# Reading a nanobody interface on kinesin light chain

The surface this nanobody covers is a helical face of kinesin light chain from Rotaria magnacalcarata. Phenylalanine, methionine and leucine side chains form a hydrophobic patch there, bordered by acidic and basic residues. All structures and effects on binding described here come from computation, not experiment.

Target sequence: MLNKCLETQKRSLPDDHPSLVATYSHITLGLSKLHRYSEAFDIGMKALDIATKQLGDEHEQTCYLRAMLKLIADQMELH

Starting nanobody: QVQLQESGGGLVQPGGSLRLSCAASGTIFSIRIMGWYRQAPGKERELVASISSSGDTIYAESVEGRFTISRDNVKNTLYLQMNSLKPEDTAMYYCRDITGDSWGQGTQVTVSS

Structure prediction before any mutation:
């Protein structure tokens, strides 16, 4: 699943039309960079849920979120 | 306010299996993002697995391939099938409504010879 997702096409949404998915993805990344992994995971799961419903299971943004959440989950486990 | 009640914990030998259940009430379960967490003695509570309302799953590395999270939106129940259990899986296991930030009271899993 993740390998197939990582080869997904470029994001189709214009940069000047932010979506709720993009907003939550940025918050998720920001929290992860601050090492606030539990909070990042929670927001990231909300983003993933919306992305799957709005964009589809194999859309590049959905795949990006899934990969990011896996990395966040691995960081949570190390502590 | 959502109410979460875990069950299915117990004592099992290494290599064994258990299935945990979490009954949810007081909410529209089908729209919730759900998760299983665990806390071993002397450790912080950690994510085990999560499942979105659309069925997307994320697993902790230590359990991937051995544990399966699933949901039954008719019975309003979250499950964790735990196979190939190891002593390091010993912990209190908690059901969580991630959407609403609510926790169950936990069910103990002990893996010991």
């Amino acid at each position: 699943m993740l390998n197939k997702c990582l080869e997904t096409q470029k994001r189709s949404l214009p940069d000047d039309h932010p979506s709720l998915v993009a907003t939550y993805s940025h918050i998720t990344l920001g929290l992860s960079k601050l090492h606030r992994y539990s909070e990042a995971f929670d927001i990231g799961m909300k983003a993933l849920d919306i992305a799957t419903k709005q964009l589809g299971d194999e859309h590049e943004q959905t795949c990006y979120l899934r990969a990011m959440l896996k990395l966040i989950a691995d960081q949570m486990e190390l502590h | 306010q959502v109410q979460l009640q875990e069950s299915g914990g117990g004592l099992v030998q290494p290599g064994g299996s258990l299935r945990l259940s979490c009954a949810a009430s007081g909410t529209i379960f089908s729209i919730r993002i759900m998760g299983w967490y665990r806390q071993a003695p002397g450790k912080e509570r950690e994510l085990v697995a999560s499942i979105s309302s659309s069925g997307d799953t994320i697993y902790a590395e230590s359990v991937e391939g051995r544990f399966t999270i699933s949901r039954d939106n008719v019975k309003n129940t979250l499950y964790l099938q735990m196979n190939s259990l190891k002593p390091e899986d010993t912990a209190m296991y908690y059901c969580r409504d991630i959407t609403g930030d609510s926790w169950g009271q936990g069910t103990q899993v002990t893996v010991s010879s």

Numbering is sequential along each chain, without an antibody scheme, and substitutions are always the binder's. Initially, the nanobody's CDR2 loop lies across target Phe41, Met45, Leu48 and Asp49, with CDR1 alongside. CDR3 meets target Asp42, and the framework reaches target Lys70 and Glu77. Each variant is built on, and compared with, the best design so far.

## Ile58Trp + Ile98Lys

What do an aromatic ring in CDR2 and a positive charge in CDR3 bring? They are predicted to impair binding severely, and no reliable pose emerges. Ile58 rests on target Phe41 and Leu69, where tryptophan may be too bulky. Lysine could in principle pair with Ile98's neighbor, target Asp42, but either substitution could be responsible.

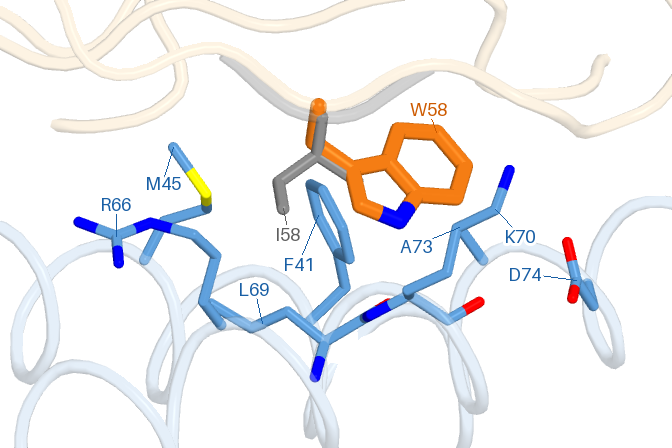
Ile58Trp overlaid on the earlier pose near target Phe41 and Leu69, with the old side chain gray, the new one orange and target residues blue. Dashes in these pictures mark polar contacts in a single prediction; the text follows the consensus of the predictions, so the two can differ.

## Ile33Asn + Asp56Ala

How does a polar CDR1 residue fare alongside one less charge in CDR2? The pair is computed to be unfavorable. Asn33 hydrogen-bonds to target Asp42 but gives up isoleucine's packing against Lys46 and Asp49. Ala56 keeps target Leu48 while losing the salt bridge to Arg66. The pose shifts, and binder Ser53 loses its hydrogen bonds.

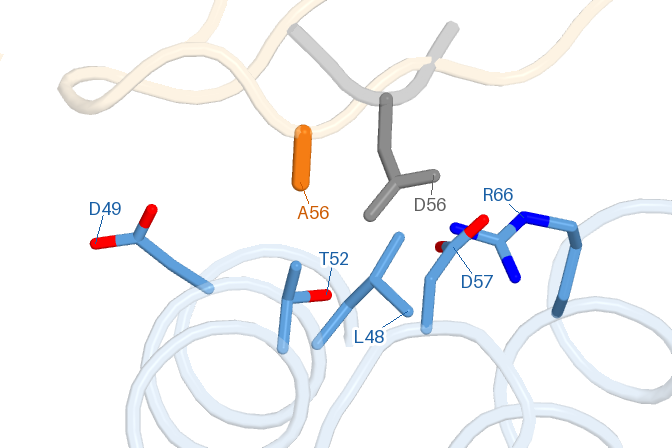
Asp56Ala with target Leu48, Thr52, Asp57 and Arg66.

## Ile33Met + Ser50Tyr

Is there room for methionine and tyrosine? Binding is predicted to be greatly impaired, with no dependable pose. Both original residues touch target Met45, and Ser50 also meets Phe41, so tyrosine may crowd a space suited to serine.

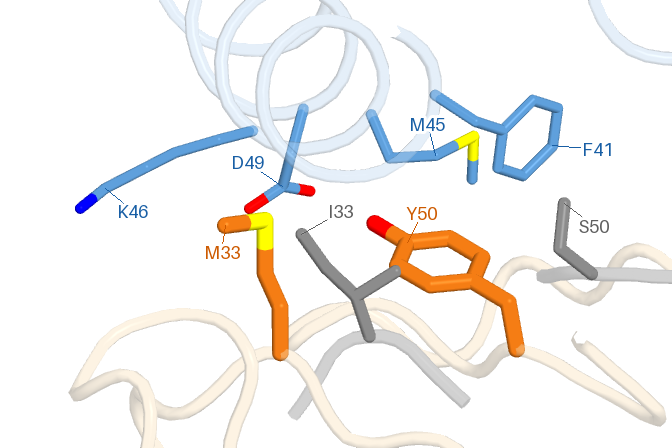
Ile33Met + Ser50Tyr with target Phe41, Met45, Lys46 and Asp49.

## Ile58Pro + Arg96Lys

What about proline in CDR2 and a different base in CDR3? The result is computed to be highly unfavorable, and the binder's placement is uncertain. Proline may distort the strand facing target Phe41 and Leu69, while lysine may not reproduce arginine's salt bridge to target Asp42.

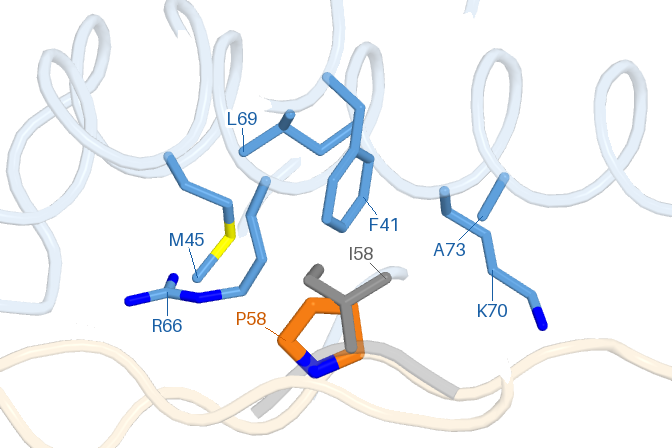
Ile58Pro overlaid on the earlier pose near target Phe41 and Leu69.

## Ile33Ser + Thr99Val

What if CDR1 gains a hydroxyl and CDR3 loses one? This is predicted to impair binding. Ser33 hydrogen-bonds to target Asp49, and Val99 packs against Lys46 and Asp49, the residues Ile33 had covered. However, the pose moves and binder Ser50 leaves target Phe41, so the new contacts apparently do not compensate.

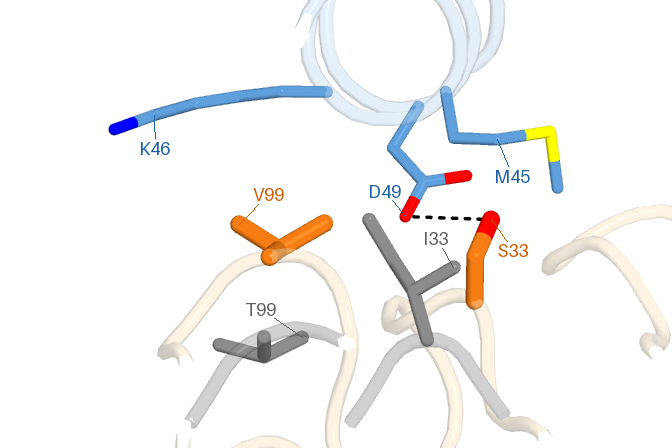
Ile33Ser + Thr99Val with target Met45, Lys46 and Asp49.

## Ile33Arg + Ser50Arg

Do two arginines suit this surface? They are computed to be strongly unfavorable, yielding no trustworthy pose. Although target Asp49 is nearby, both positions face hydrophobic Met45, where long, charged side chains are probably hard to bury.

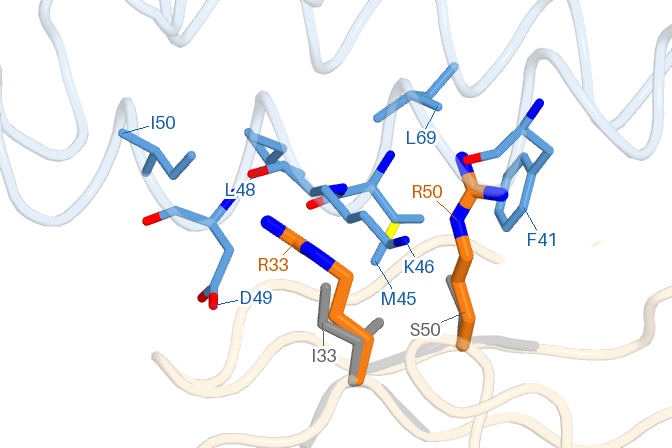
Ile33Arg + Ser50Arg overlaid on the earlier pose near target Phe41, Met45 and Asp49.

## Ser52Gly + Ser54Leu

What happens when CDR2 trades two serines for glycine and leucine? The swap is predicted to impair binding sharply, leaving the pose unresolved. Ser52 packs against target Asp49 and Ser54 hydrogen-bonds to it. Glycine has no side chain to pack, and leucine has no hydroxyl.

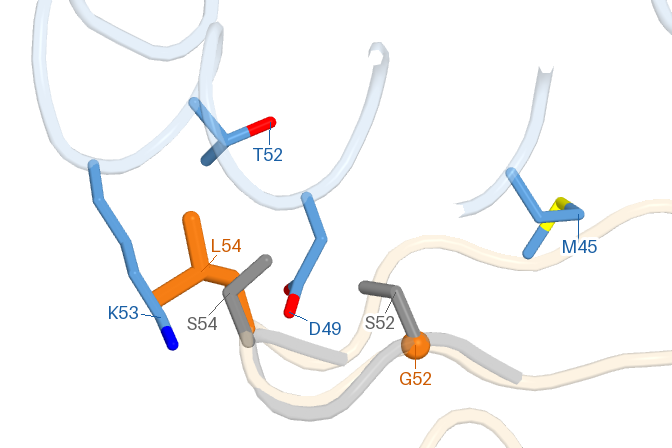
Ser52Gly + Ser54Leu overlaid on the earlier pose near target Asp49 and Thr52.

## Ser53Gly + Tyr59Gln

How do glycine and glutamine do in CDR2? They are computed to be very unfavorable. Gly53 keeps a backbone hydrogen bond to target Asp49 but loses serine's side-chain bonds to Asp49 and Lys53. Gln59 preserves the backbone bond to target Lys70, making the missing hydroxyl at position 53 the likelier cause.

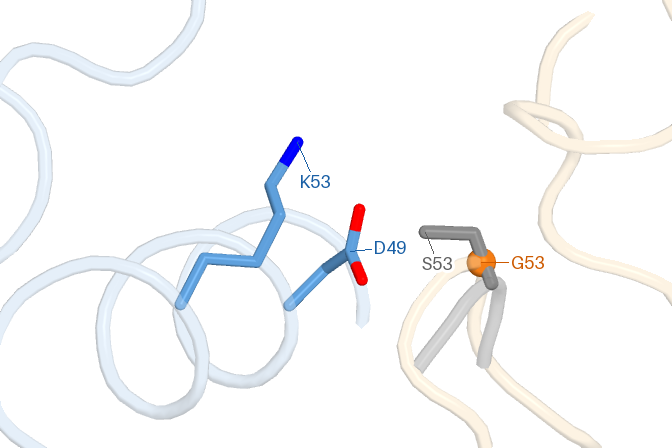
Ser53Gly with target Asp49 and Lys53.

## Ile51Leu + Ile98Leu

Does swapping two isoleucines for their isomer matter? The change is predicted to impair binding heavily. Leu98 adds target Met45 to its Asp42 contact, while Leu51 loses a faint touch on Met45. The pose shifts, costing binder Ser50 its contact with target Phe41 and binder Ser53 its bond to target Lys53. Position 51 may help shape CDR2.

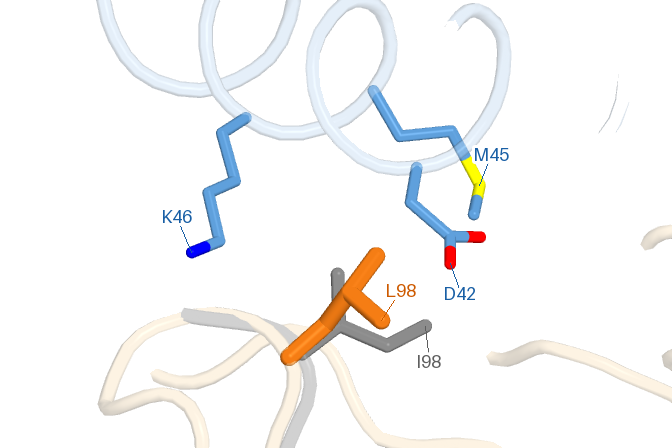
Ile98Leu with target Asp42, Met45 and Lys46, the old binder overlaid on the new pose.

## Ser52Thr + Asp56Ala

What comes of adding a methyl group and removing a charge in CDR2? This is predicted to improve binding, and both substitutions carry forward. Binder Thr52 reaches target Leu48 as well as Asp49, and binder Ile58 gains target Met45. Ala56 gives up bonds to target Arg66 and Thr52 but escapes the like charge of Asp57. A more hydrophobic cover for Leu48 plausibly helps, though neither substitution is tested alone.

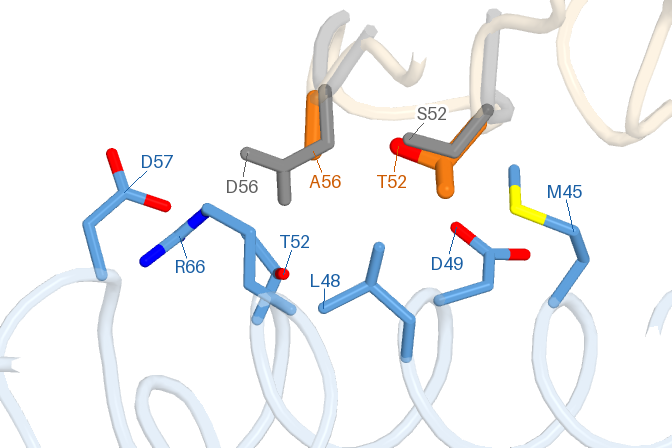
Ser52Thr + Asp56Ala with target Leu48, Asp49, Asp57 and Arg66.

## Ser50Ala + Ile58Ser

How does CDR2 respond to alanine and serine? The pair is computed to be deeply unfavorable, with no settled pose. Ile58 now spans target Phe41, Met45, Leu48, Arg66 and Leu69, an area serine is probably too small to cover. Ala50's share of the effect is unknown.

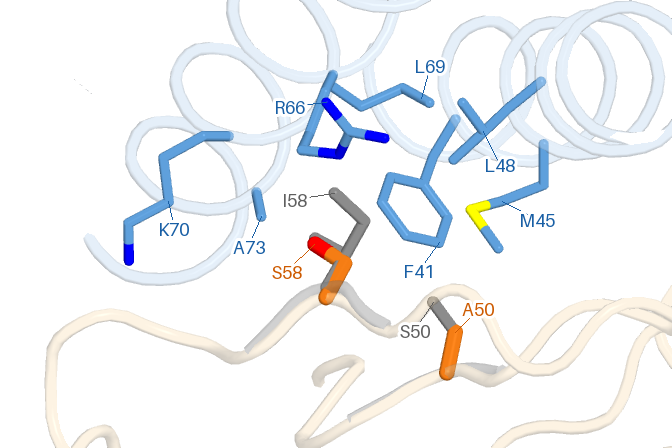
Ser50Ala + Ile58Ser overlaid on the earlier pose near target Phe41, Met45 and Leu69.

## Ile33Ser + Ser53Gly

What follows from shrinking a residue in both CDR1 and CDR2? Binding is predicted to be badly impaired. Ser33 only grazes target Met45, and Gly53 loses the hydrogen bonds to target Asp49 and Lys53. Binder Ser54 picks up a bond to Asp49, which seems a poor replacement.

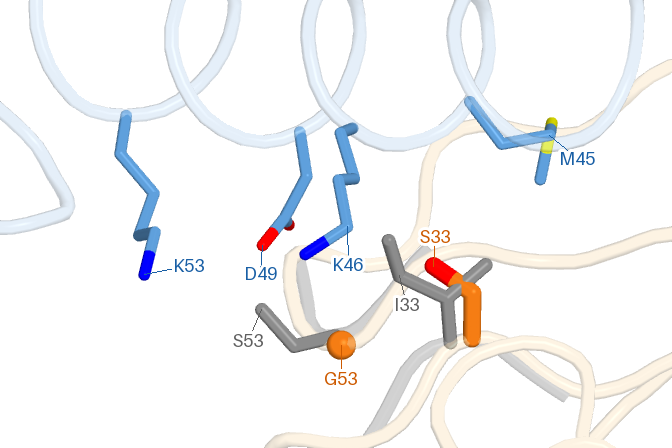
Ile33Ser + Ser53Gly with target Met45, Asp49 and Lys53.

## Ser53Asp + Tyr59Ser

Does CDR2 take to an acid and a smaller hydroxyl residue? The combination is computed to be markedly unfavorable, and no convincing pose forms. Asp53 might attract target Lys53 but would face the like charge of Asp49. Tyr59 binds target Lys70 through its backbone, so serine's effect there is unclear.

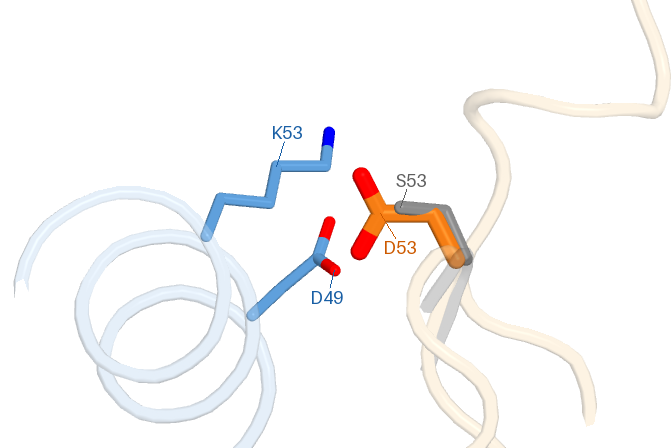
Ser53Asp overlaid on the earlier pose near target Asp49 and Lys53.

## Ser50Trp + Thr52His

How do two rings fit in CDR2? They are predicted to impair binding drastically, with no reliable placement. The small residues they replace sit against target Phe41, Met45, Leu48 and Asp49, so crowding is a reasonable explanation.

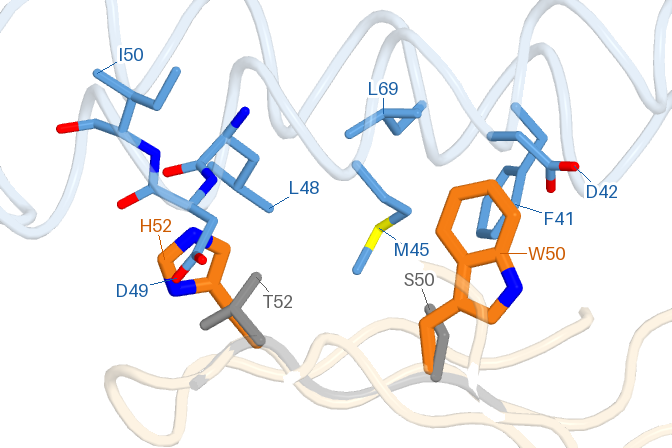
Ser50Trp + Thr52His overlaid on the earlier pose near target Phe41, Met45, Leu48 and Asp49.

## Ile31Val + Thr52Arg

What do valine in CDR1 and arginine in CDR2 offer? The outcome is computed to be strongly unfavorable, and the binder docks differently. Arg52 leaves target Leu48 and Asp49 for the backbone of Ala73 and Asp74. Val31 lands on the hydrophobic patch, whereas Ile31 merely brushed target Asp49. Arginine may not fit the original arrangement.

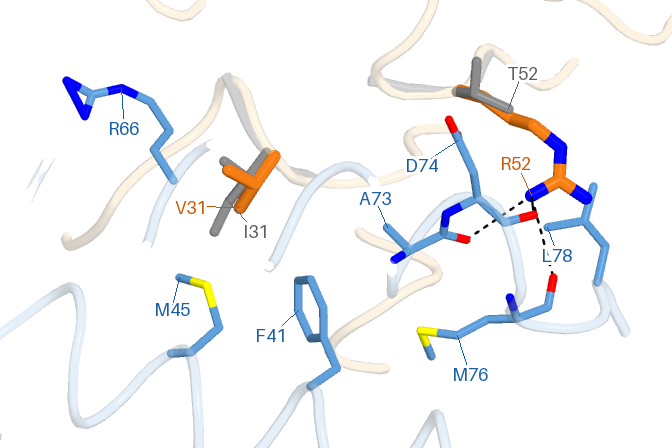
Ile31Val + Thr52Arg with target Phe41, Met45, Ala73 and Asp74, the old binder overlaid on the new pose.

## Ile28Asp + Ile98Leu

How does an acid in CDR1 combine with leucine in CDR3? The pair is computed to be favorable, and both carry forward. Leu98 extends from target Asp42 onto Phe41 and Met45, while position 28 has no steady contact before or after. The added packing is the likelier explanation, though an indirect effect of Asp28 is possible. Leu98's earlier setback may reflect Ile51Leu or the different CDR2.

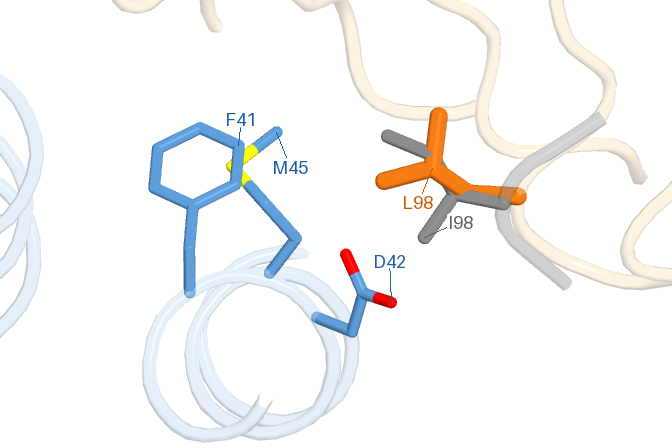
Ile98Leu with target Phe41, Asp42 and Met45.

## Ile51Ala + Thr52His

What about alanine next to histidine in CDR2? These are predicted to impair binding greatly, and the pose is indeterminate. Histidine may crowd target Leu48 and Asp49. Ile51 hardly meets the target, so any effect of alanine is probably on the loop's shape.

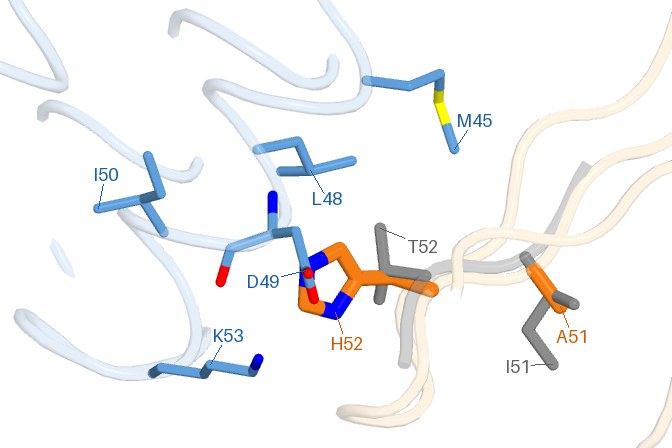
Ile51Ala + Thr52His overlaid on the earlier pose near target Met45, Leu48 and Asp49.

## Ile51Tyr + Ile58Leu

Can tyrosine and leucine stand in for CDR2's isoleucines? The exchange is computed to be highly unfavorable. Leu58 keeps target Leu69 and gains Lys70 but loses Phe41, Met45, Leu48 and Arg66. Tyr51 makes no lasting contact, and binder Ser50 and Thr52 also lose packing. Either substitution could have displaced the loop.

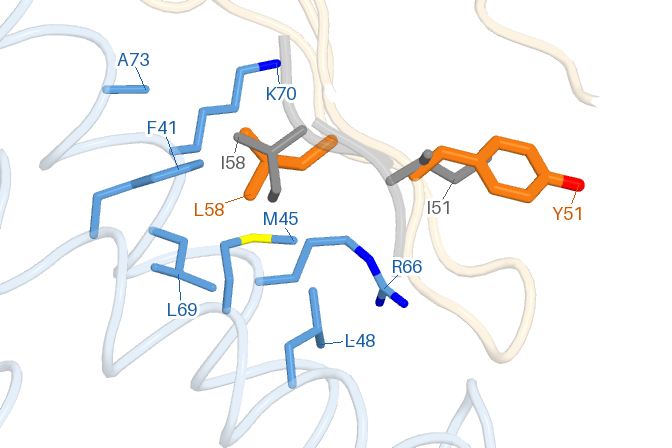
Ile51Tyr + Ile58Leu with target Phe41, Met45, Leu69 and Lys70.

## What this target wants

The best design overall carries Ile28Asp + Ser52Thr + Asp56Ala + Ile98Leu. It has a confidently modelled interface and is predicted to bind far better than the start.

Final nanobody: QVQLQESGGGLVQPGGSLRLSCAASGTDFSIRIMGWYRQAPGKERELVASITSSGATIYAESVEGRFTISRDNVKNTLYLQMNSLKPEDTAMYYCRDLTGDSWGQGTQVTVSS

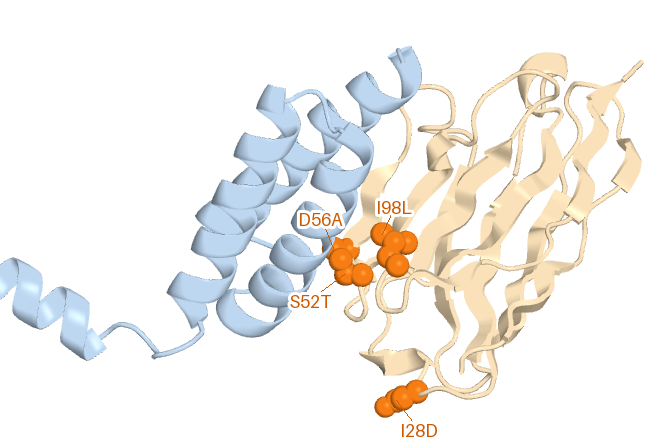
The final complex, with the target pale blue, the binder pale orange and the substituted side chains as orange spheres.

The predictions favor close, aliphatic coverage of target Phe41, Met45 and Leu48, supplied by binder Ile33, Ala56, Ile58 and Leu98, with compact Ser50 and Thr52 between them. Around that patch, they favor keeping binder Ser53's hydroxyl between target Asp49 and Lys53. The design also retains salt bridges from binder Arg96 to target Asp42 and from binder Glu64 to target Lys70.

Because every variant changes two residues, the cautions are inferences. The predictions argue against bulky side chains at binder positions 50 and 52, polar ones at 33, glycine or an acid at 53, and replacing Ile51 or Ile58. They also disfavor new contacts that come at the cost of CDR2's seat on the helices.